Q: The target is the bacterial ribonuclease VapC: MIFDTDVLIWTFRGSRKAAACIEGSEDRSISVISLMELLQGARDGRDARLIKDFLRSFGFRTVPLTENIGHRAVIYMEQHALRSGLRVADALIAATAVENVQPLLSGDSRHFRTIAGLDLIAFKS

The starting design is an 84-residue minibinder: RSFFDLSDDEESLFRFLFSLLAKAEENGGDKEVFKRLEEELEEKFEKVGDNVSEDLKEGARILLRLLWRRLKRKKEEREEEERR

A model of the two together, with the target as the first chain:
Amino acid sequence: MIFDTDVLIWTFRGSRKAAACIEGSEDRSISVISLMELLQGARDGRDARLIKDFLRSFGFRTVPLTENIGHRAVIYMEQHALRSGLRVADALIAATAVENVQPLLSGDSRHFRTIAGLDLIAFKS
Amino acid sequence: RSFFDLSDDEESLFRFLFSLLAKAEENGGDKEVFKRLEEELEEKFEKVGDNVSEDLKEGARILLRLLWRRLKRKKEEREEEERR
């Protein structure tokens, strides 16, 4: 299962429901885009270490960008950016989930629900 | 600016939780150490009181318990490998 950035942010905010989603999963992954978004929220090296230690401690695999992920994300941007405001990060995260044949867990279903072939699981905080 | 919009008390609890997770990892899934760490977490909950929601406290319990299960599984896997 690929966890969207917002689910991990909810976990850091102490969400019981986000913690329960992590507890209930056997195979935890994030896109490298989500790792970069989390690190962008760090105020200093101590915060960055906390983020990385969390991901390691709970066995989150970081999925790298590949050529196919990039190609698919461009297709998603062509289809959705002007029409629904799909962001670059969301396109890359969705493409990561589809190329890895993994469901995506996200609390922001507005942008993802129209993407064909994406197995979207709604997170409700 | 605040770390992911946490209050000072919420951040203090979250950093305390992470110190407990680090201690748990150093002790490799030892059940008696885990019970001590759970007691320390509950003592911290009493200190922060109502300044931190019950949802955040329960989330912290889930994460500590989950890490213990992961460490216990890793310990069992090492012991199986050593028997071969």
């Amino acid at each position: 299962m690929i966890f969207d950035t917002d689910v991990l942010i909810w976990t850091f905010r102490g969400s019981r429901k986000a913690a329960a989603c992590i507890e209930g999963s056997e195979d935890r992954s994030i896109s490298v885009i989500s790792l970069m978004e989390l690190l962008q929220g760090a105020r200093d090296g101590r915060d960055a270490r906390l983020i990385k230690d969390f991901l390691r401690s709970f066995g989150f695999r970081t999925v790298p960008l590949t050529e196919n992920i990039g190609h698919r994300a461009v297709i998603y941007m062509e289809q959705h950016a002007l029409r629904s405001g799909l962001r670059v990060a969301d396109a890359l995260i969705a493409a990561t989930a589809v190329e890895n044949v993994q469901p995506l867990l996200s609390g922001d279903s507005r942008h993802f629900r129209t993407i064909a072939g994406l197995d979207l699981i709604a997170f409700k905080s | 600016r605040s770390f992911f919009d946490l209050s000072d008390d919420e951040e203090s609890l979250f950093r305390f939780l992470f110190s407990l997770l680090a201690k748990a990892e150093e002790n490799g899934g030892d059940k008696e150490v885990f019970k001590r760490l759970e007691e320390e977490l509950e003592e911290k909950f009493e200190k922060v009181g109502d300044n931190v929601s019950e949802d955040l406290k329960e989330g912290a319990r889930i994460l500590l318990r989950l890490l213990w299960r992961r460490l216990k599984r890793k310990k069992e896997e090492r012991e199986e490998e050593e028997r071969r």

How does it sit?

A: The binder's opening loop lays F3 and F4 against a hydrophobic patch around target F12, L50 and I51. Its first helix runs past target L50, F54 and S57, while its third covers target G14, R16, A19, E23 and F58. Charged pairs border these contacts. All structures and changes in binding here are computed, not measured.

Q: Is the D55->E candidate a weaker or stronger partner for the target?

A: Far weaker, the prediction suggests. Binder D55, in the third helix, forms a salt bridge with target R16. Glutamate keeps the charge but adds a carbon, and the complex has no reliable pose, so the cause is unclear.

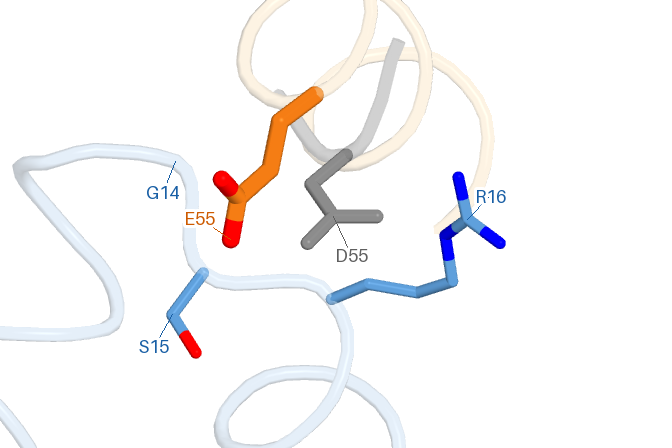
D55->E near target G14, S15 and R16, with the old side chain gray, the new one orange and target residues blue. Dashes in these pictures mark polar contacts in a single prediction; the text follows the consensus of the predictions, so the two can differ.

Q: How would R15->H change the binder's engagement with the target?

A: It is predicted to weaken it. In the first helix, binder R15 pairs with target D47, despite lying near positive R43 and R46. Histidine hydrogen-bonds to target R46 but gives up the salt bridge, apparently a poor trade.

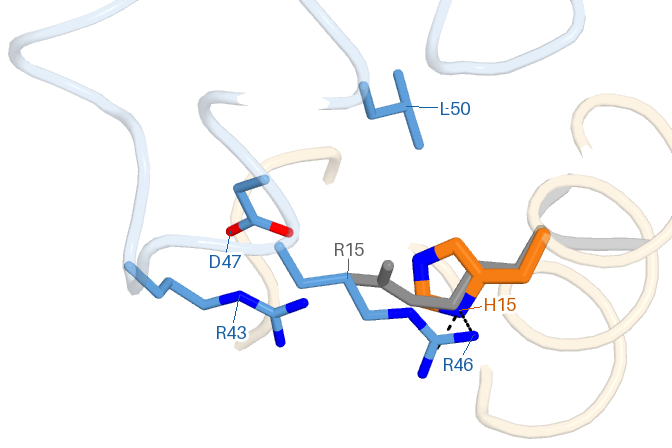
R15->H among target R43, R46, D47 and L50.

Q: Would R1->Q hurt the binder's grip?

A: Yes, predicted binding falls sharply. Binder R1 hydrogen-bonds to target A42's backbone and, through its own backbone, to R43, which it also lies against. Glutamine only grazes target R43, perhaps leaving the loop's tip unanchored.

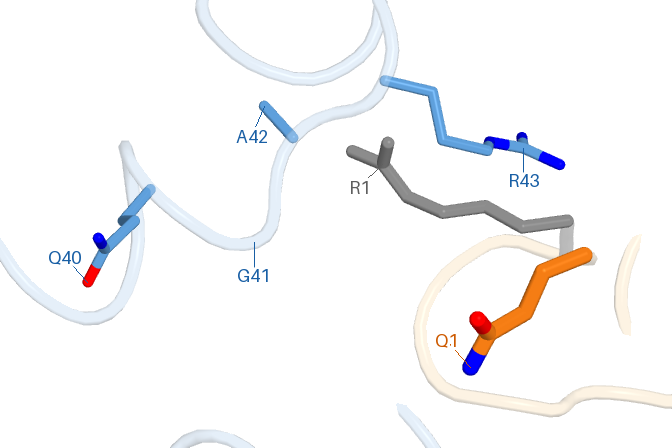
R1->Q beside target G41, A42 and R43.

Q: Is F18->M/G59->A a weaker or stronger partner?

A: Stronger, by prediction, and it becomes the template, the design that subsequent replacements build on. Flexible methionine keeps binder F18's contacts with target L50 and F54 and adds D53. Alanine, which generally stabilizes helices better than glycine, brushes target G14 through R16 and A19. Binder D55 loses its salt bridge. Either replacement could explain the gain.

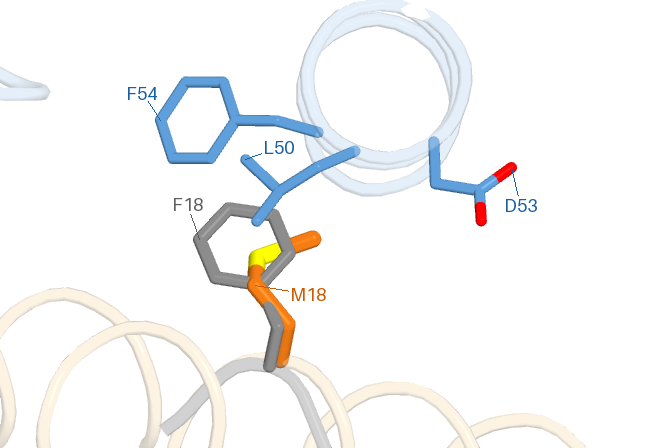
F18->M against target L50, D53 and F54.

Q: How would F14->W/L66->M change engagement?

A: Modelled engagement weakens. In the first helix, tryptophan trades target L50 for T11 and F54 and hydrogen-bonds to F12's backbone. In the third, methionine keeps target I22, E23 and F58 and adds R28. However, binder L63 loses target F54 and binder L67 loses F58, so the larger or longer side chains may displace their neighbors.

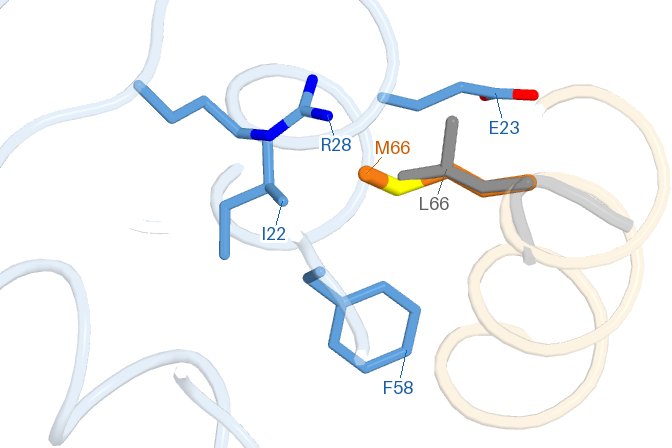
L66->M near target I22, E23, R28 and F58.

Q: Would E58->L hurt the grip?

A: Yes, binding is expected to weaken. Both side chains at this third-helix position rest on target R16. Glutamate forms no salt bridge there, but its negative charge plausibly suits the arginine better than leucine's hydrocarbon does.

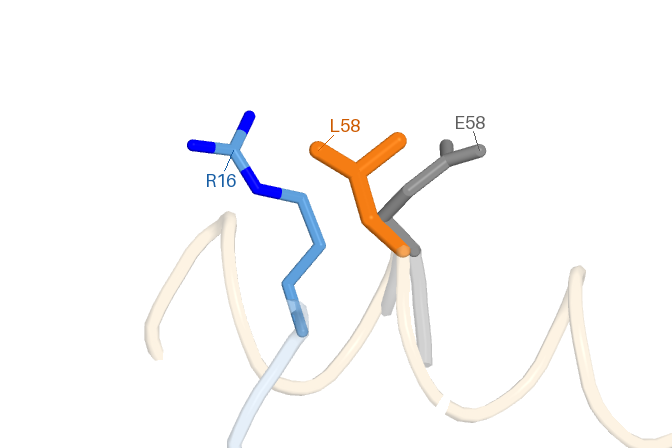
E58->L beside target R16.

Q: Is D5->Q/L21->G a weaker or stronger partner?

A: Apparently neither, in the prediction, so the template stays. Binder D5 only skims target R13 in the template, whereas glutamine hydrogen-bonds to it. Glycine removes binder L21's contact with target F58. The effects may cancel, or both may be small.

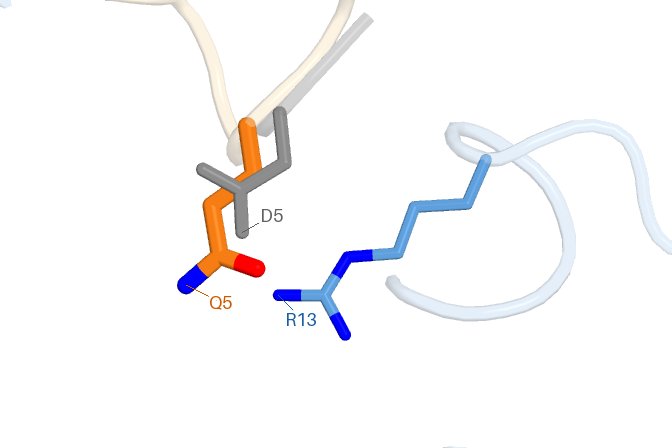
D5->Q beside target R13.

Q: How would D5->A/E58->D change engagement?

A: Predicted engagement is about unchanged, and neither replacement is kept. Alanine rests against target R13, while aspartate maintains contact with target R16. This fits binder position 5 being tolerant and position 58 preferring an acid of either length.

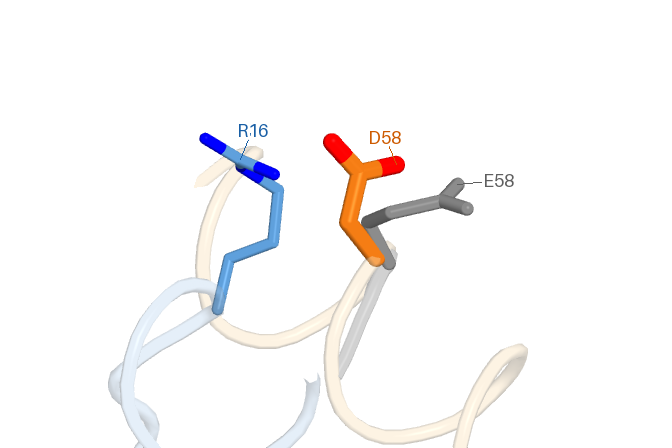
E58->D beside target R16.

Q: Would F4->L/L67->P hurt the grip?

A: Yes, badly, according to the prediction. Leucine keeps binder F4's contacts with target F12 and I51 but misses I9, and nearby loop contacts rearrange. Proline loses binder L67's hold on target S57 and F58 and probably distorts the third helix. Either could be responsible.

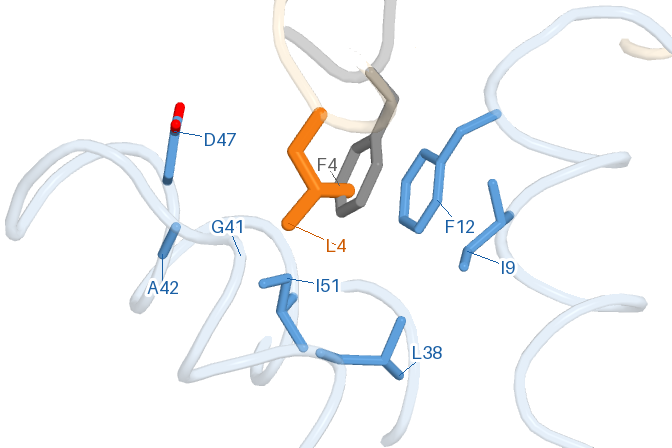
F4->L near target I9, F12 and I51.

Q: Is A59->V a weaker or stronger partner?

A: Much weaker, as modelled. Where alanine made light contact, valine presses on target T11, G14, R16 and A19. Meanwhile binder F4 loses target F12, binder L6 loses R13, and binder M18 loses L50. A branched side chain seems too bulky here and may shift the whole binder.

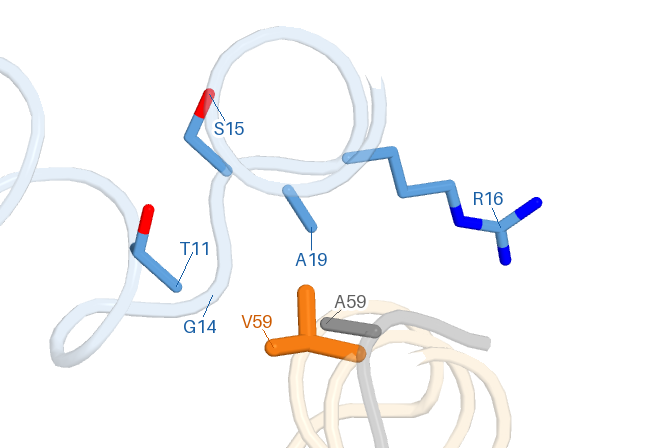
A59->V against target T11, G14, R16 and A19.

Q: How would E25->Q/D55->E change engagement?

A: It weakens predicted engagement greatly. Glutamine keeps binder E25's hydrogen bond to target S57 but loses the salt bridge with R56. Binder E55 touches target R16 and hydrogen-bonds to its backbone. Since D55->E also fares badly alone, it is the likelier cause.

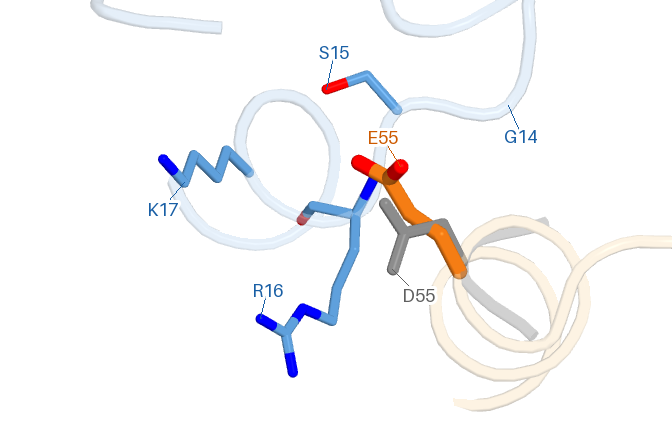
D55->E near target G14, S15, R16 and K17.

Q: Would L21->F/E25->N hurt the grip?

A: No, predicted binding holds roughly steady, and the template stays. Phenylalanine meets target F58 as leucine did. Asparagine retains the hydrogen bond to target S57 without the R56 salt bridge. That bridge therefore looks dispensable, unless phenylalanine compensates.

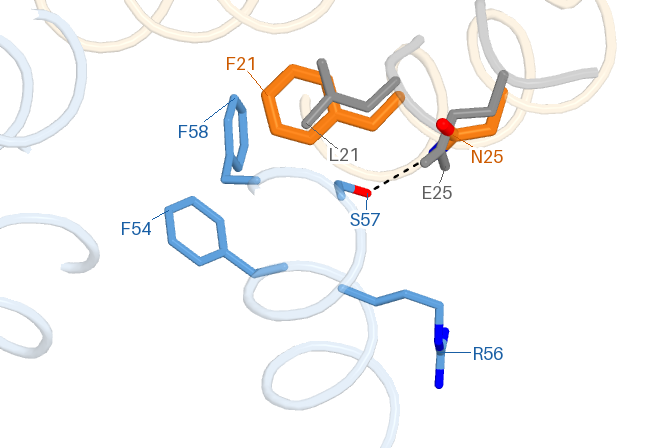
L21->F/E25->N near target F54, R56, S57 and F58.

Q: Is R65->Y a weaker or stronger partner?

A: Far weaker, it appears from the model. In the template, binder R65 forms a salt bridge from the third helix to target E23. Uncharged tyrosine scarcely reaches that glutamate, and binder R69 stops resting on it too. This edge seems to need positive charge.

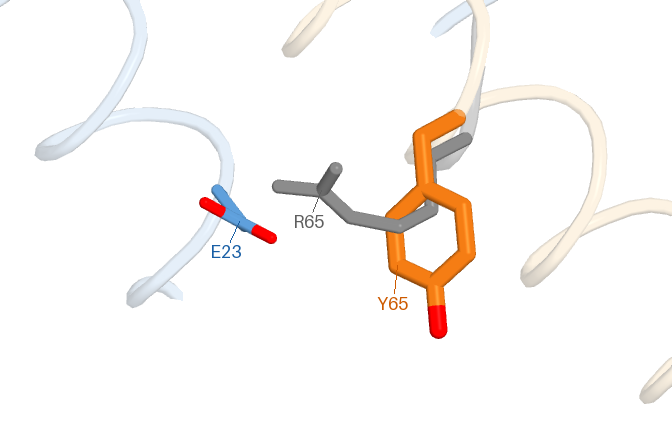
R65->Y beside target E23.

Q: How would F3->W/M18->N change engagement?

A: A large loss is predicted. Binder F3 nestles against target F12, D47, L50 and I51, and binder M18 covers target L50, D53 and F54. Tryptophan may crowd the former site and polar asparagine may suit the latter poorly, but without a dependable pose both ideas are conjecture.

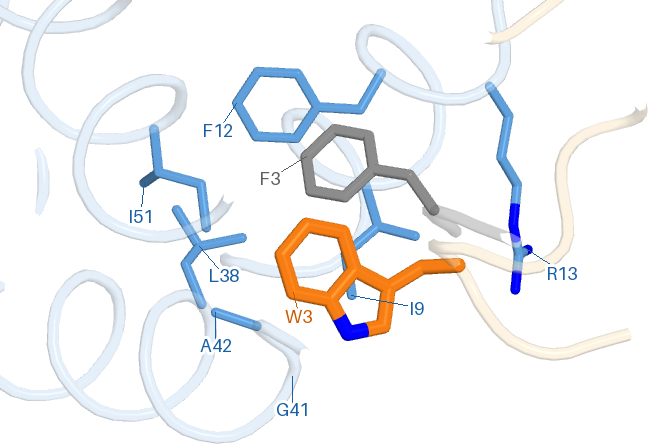
F3->W, laid onto the template's pose, near target I9, F12, L38 and I51.

Q: Would E58->N/L63->M hurt the grip?

A: Yes, expected binding drops steeply. Asparagine removes the negative charge beside target R16, and methionine changes the shape of a side chain seated against target A19, F54 and F58. The candidate's placement is too uncertain to show which matters.

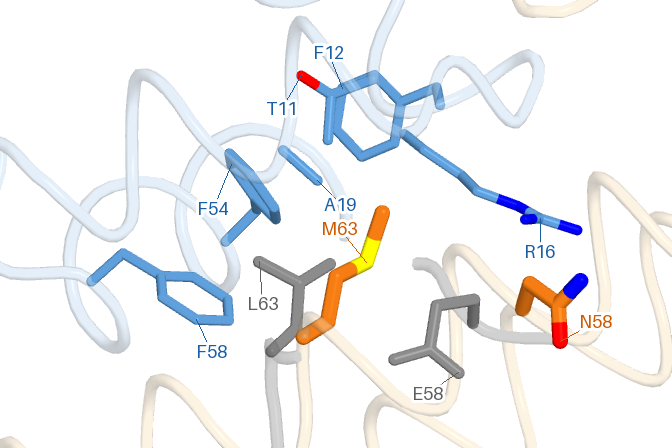
E58->N/L63->M near target R16, A19, F54 and F58.

Q: Is L56->S a weaker or stronger partner?

A: Stronger, the prediction indicates, and it becomes the template. Binder L56, early in the third helix, simply lies against target G14. Serine keeps that contact and hydrogen-bonds to the glycine's backbone, which plausibly suits a small polar neighbor. Binder F4 also gains target L38 and G41, and binder F14 gains target F54.

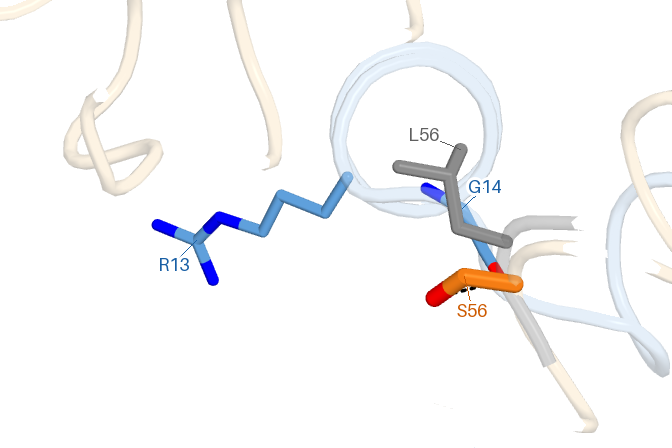
L56->S beside target R13 and G14.

Q: Which design is best overall?

A: The one carrying F18->M/L56->S/G59->A, which has a confidently modelled interface and is predicted to bind far better than the start.

Its sequence is: RSFFDLSDDEESLFRFLMSLLAKAEENGGDKEVFKRLEEELEEKFEKVGDNVSEDSKEAARILLRLLWRRLKRKKEEREEEERR

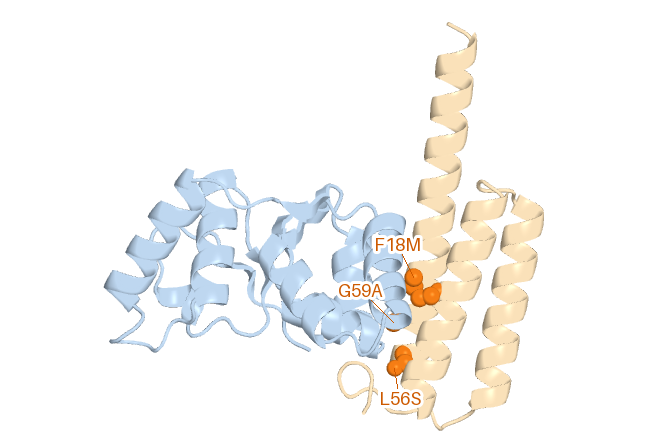
The final complex, with the target pale blue, the binder pale orange and side chains that differ from the start as orange spheres.

Q: What does this target want from a binder?

A: The predictions favor a well-fitted hydrophobic core. Binder F3, F4, F14 and M18 cover the patch around target F12, L50, I51 and F54, while binder L63, L66 and L67 gather around target F58. Most of these are varied only in pairs, so their individual importance is uncertain. Near target G14, small side chains are favored: serine at binder position 56 for a backbone hydrogen bond, and alanine at 59.

Around the edges, the predictions favor binder R1 by target A42 and R43, binder R15 by target D47, and binder R65 by target E23. Beside target R16, they favor aspartate at binder position 55 and an acid at 58. Binder positions 5, 21 and 25 appear more forgiving.

They argue against added bulk at binder position 59, a longer acid at 55, losing those arginines and, probably, proline within the third helix. Extra contacts at one position do not help if the rest of the interface loses its fit.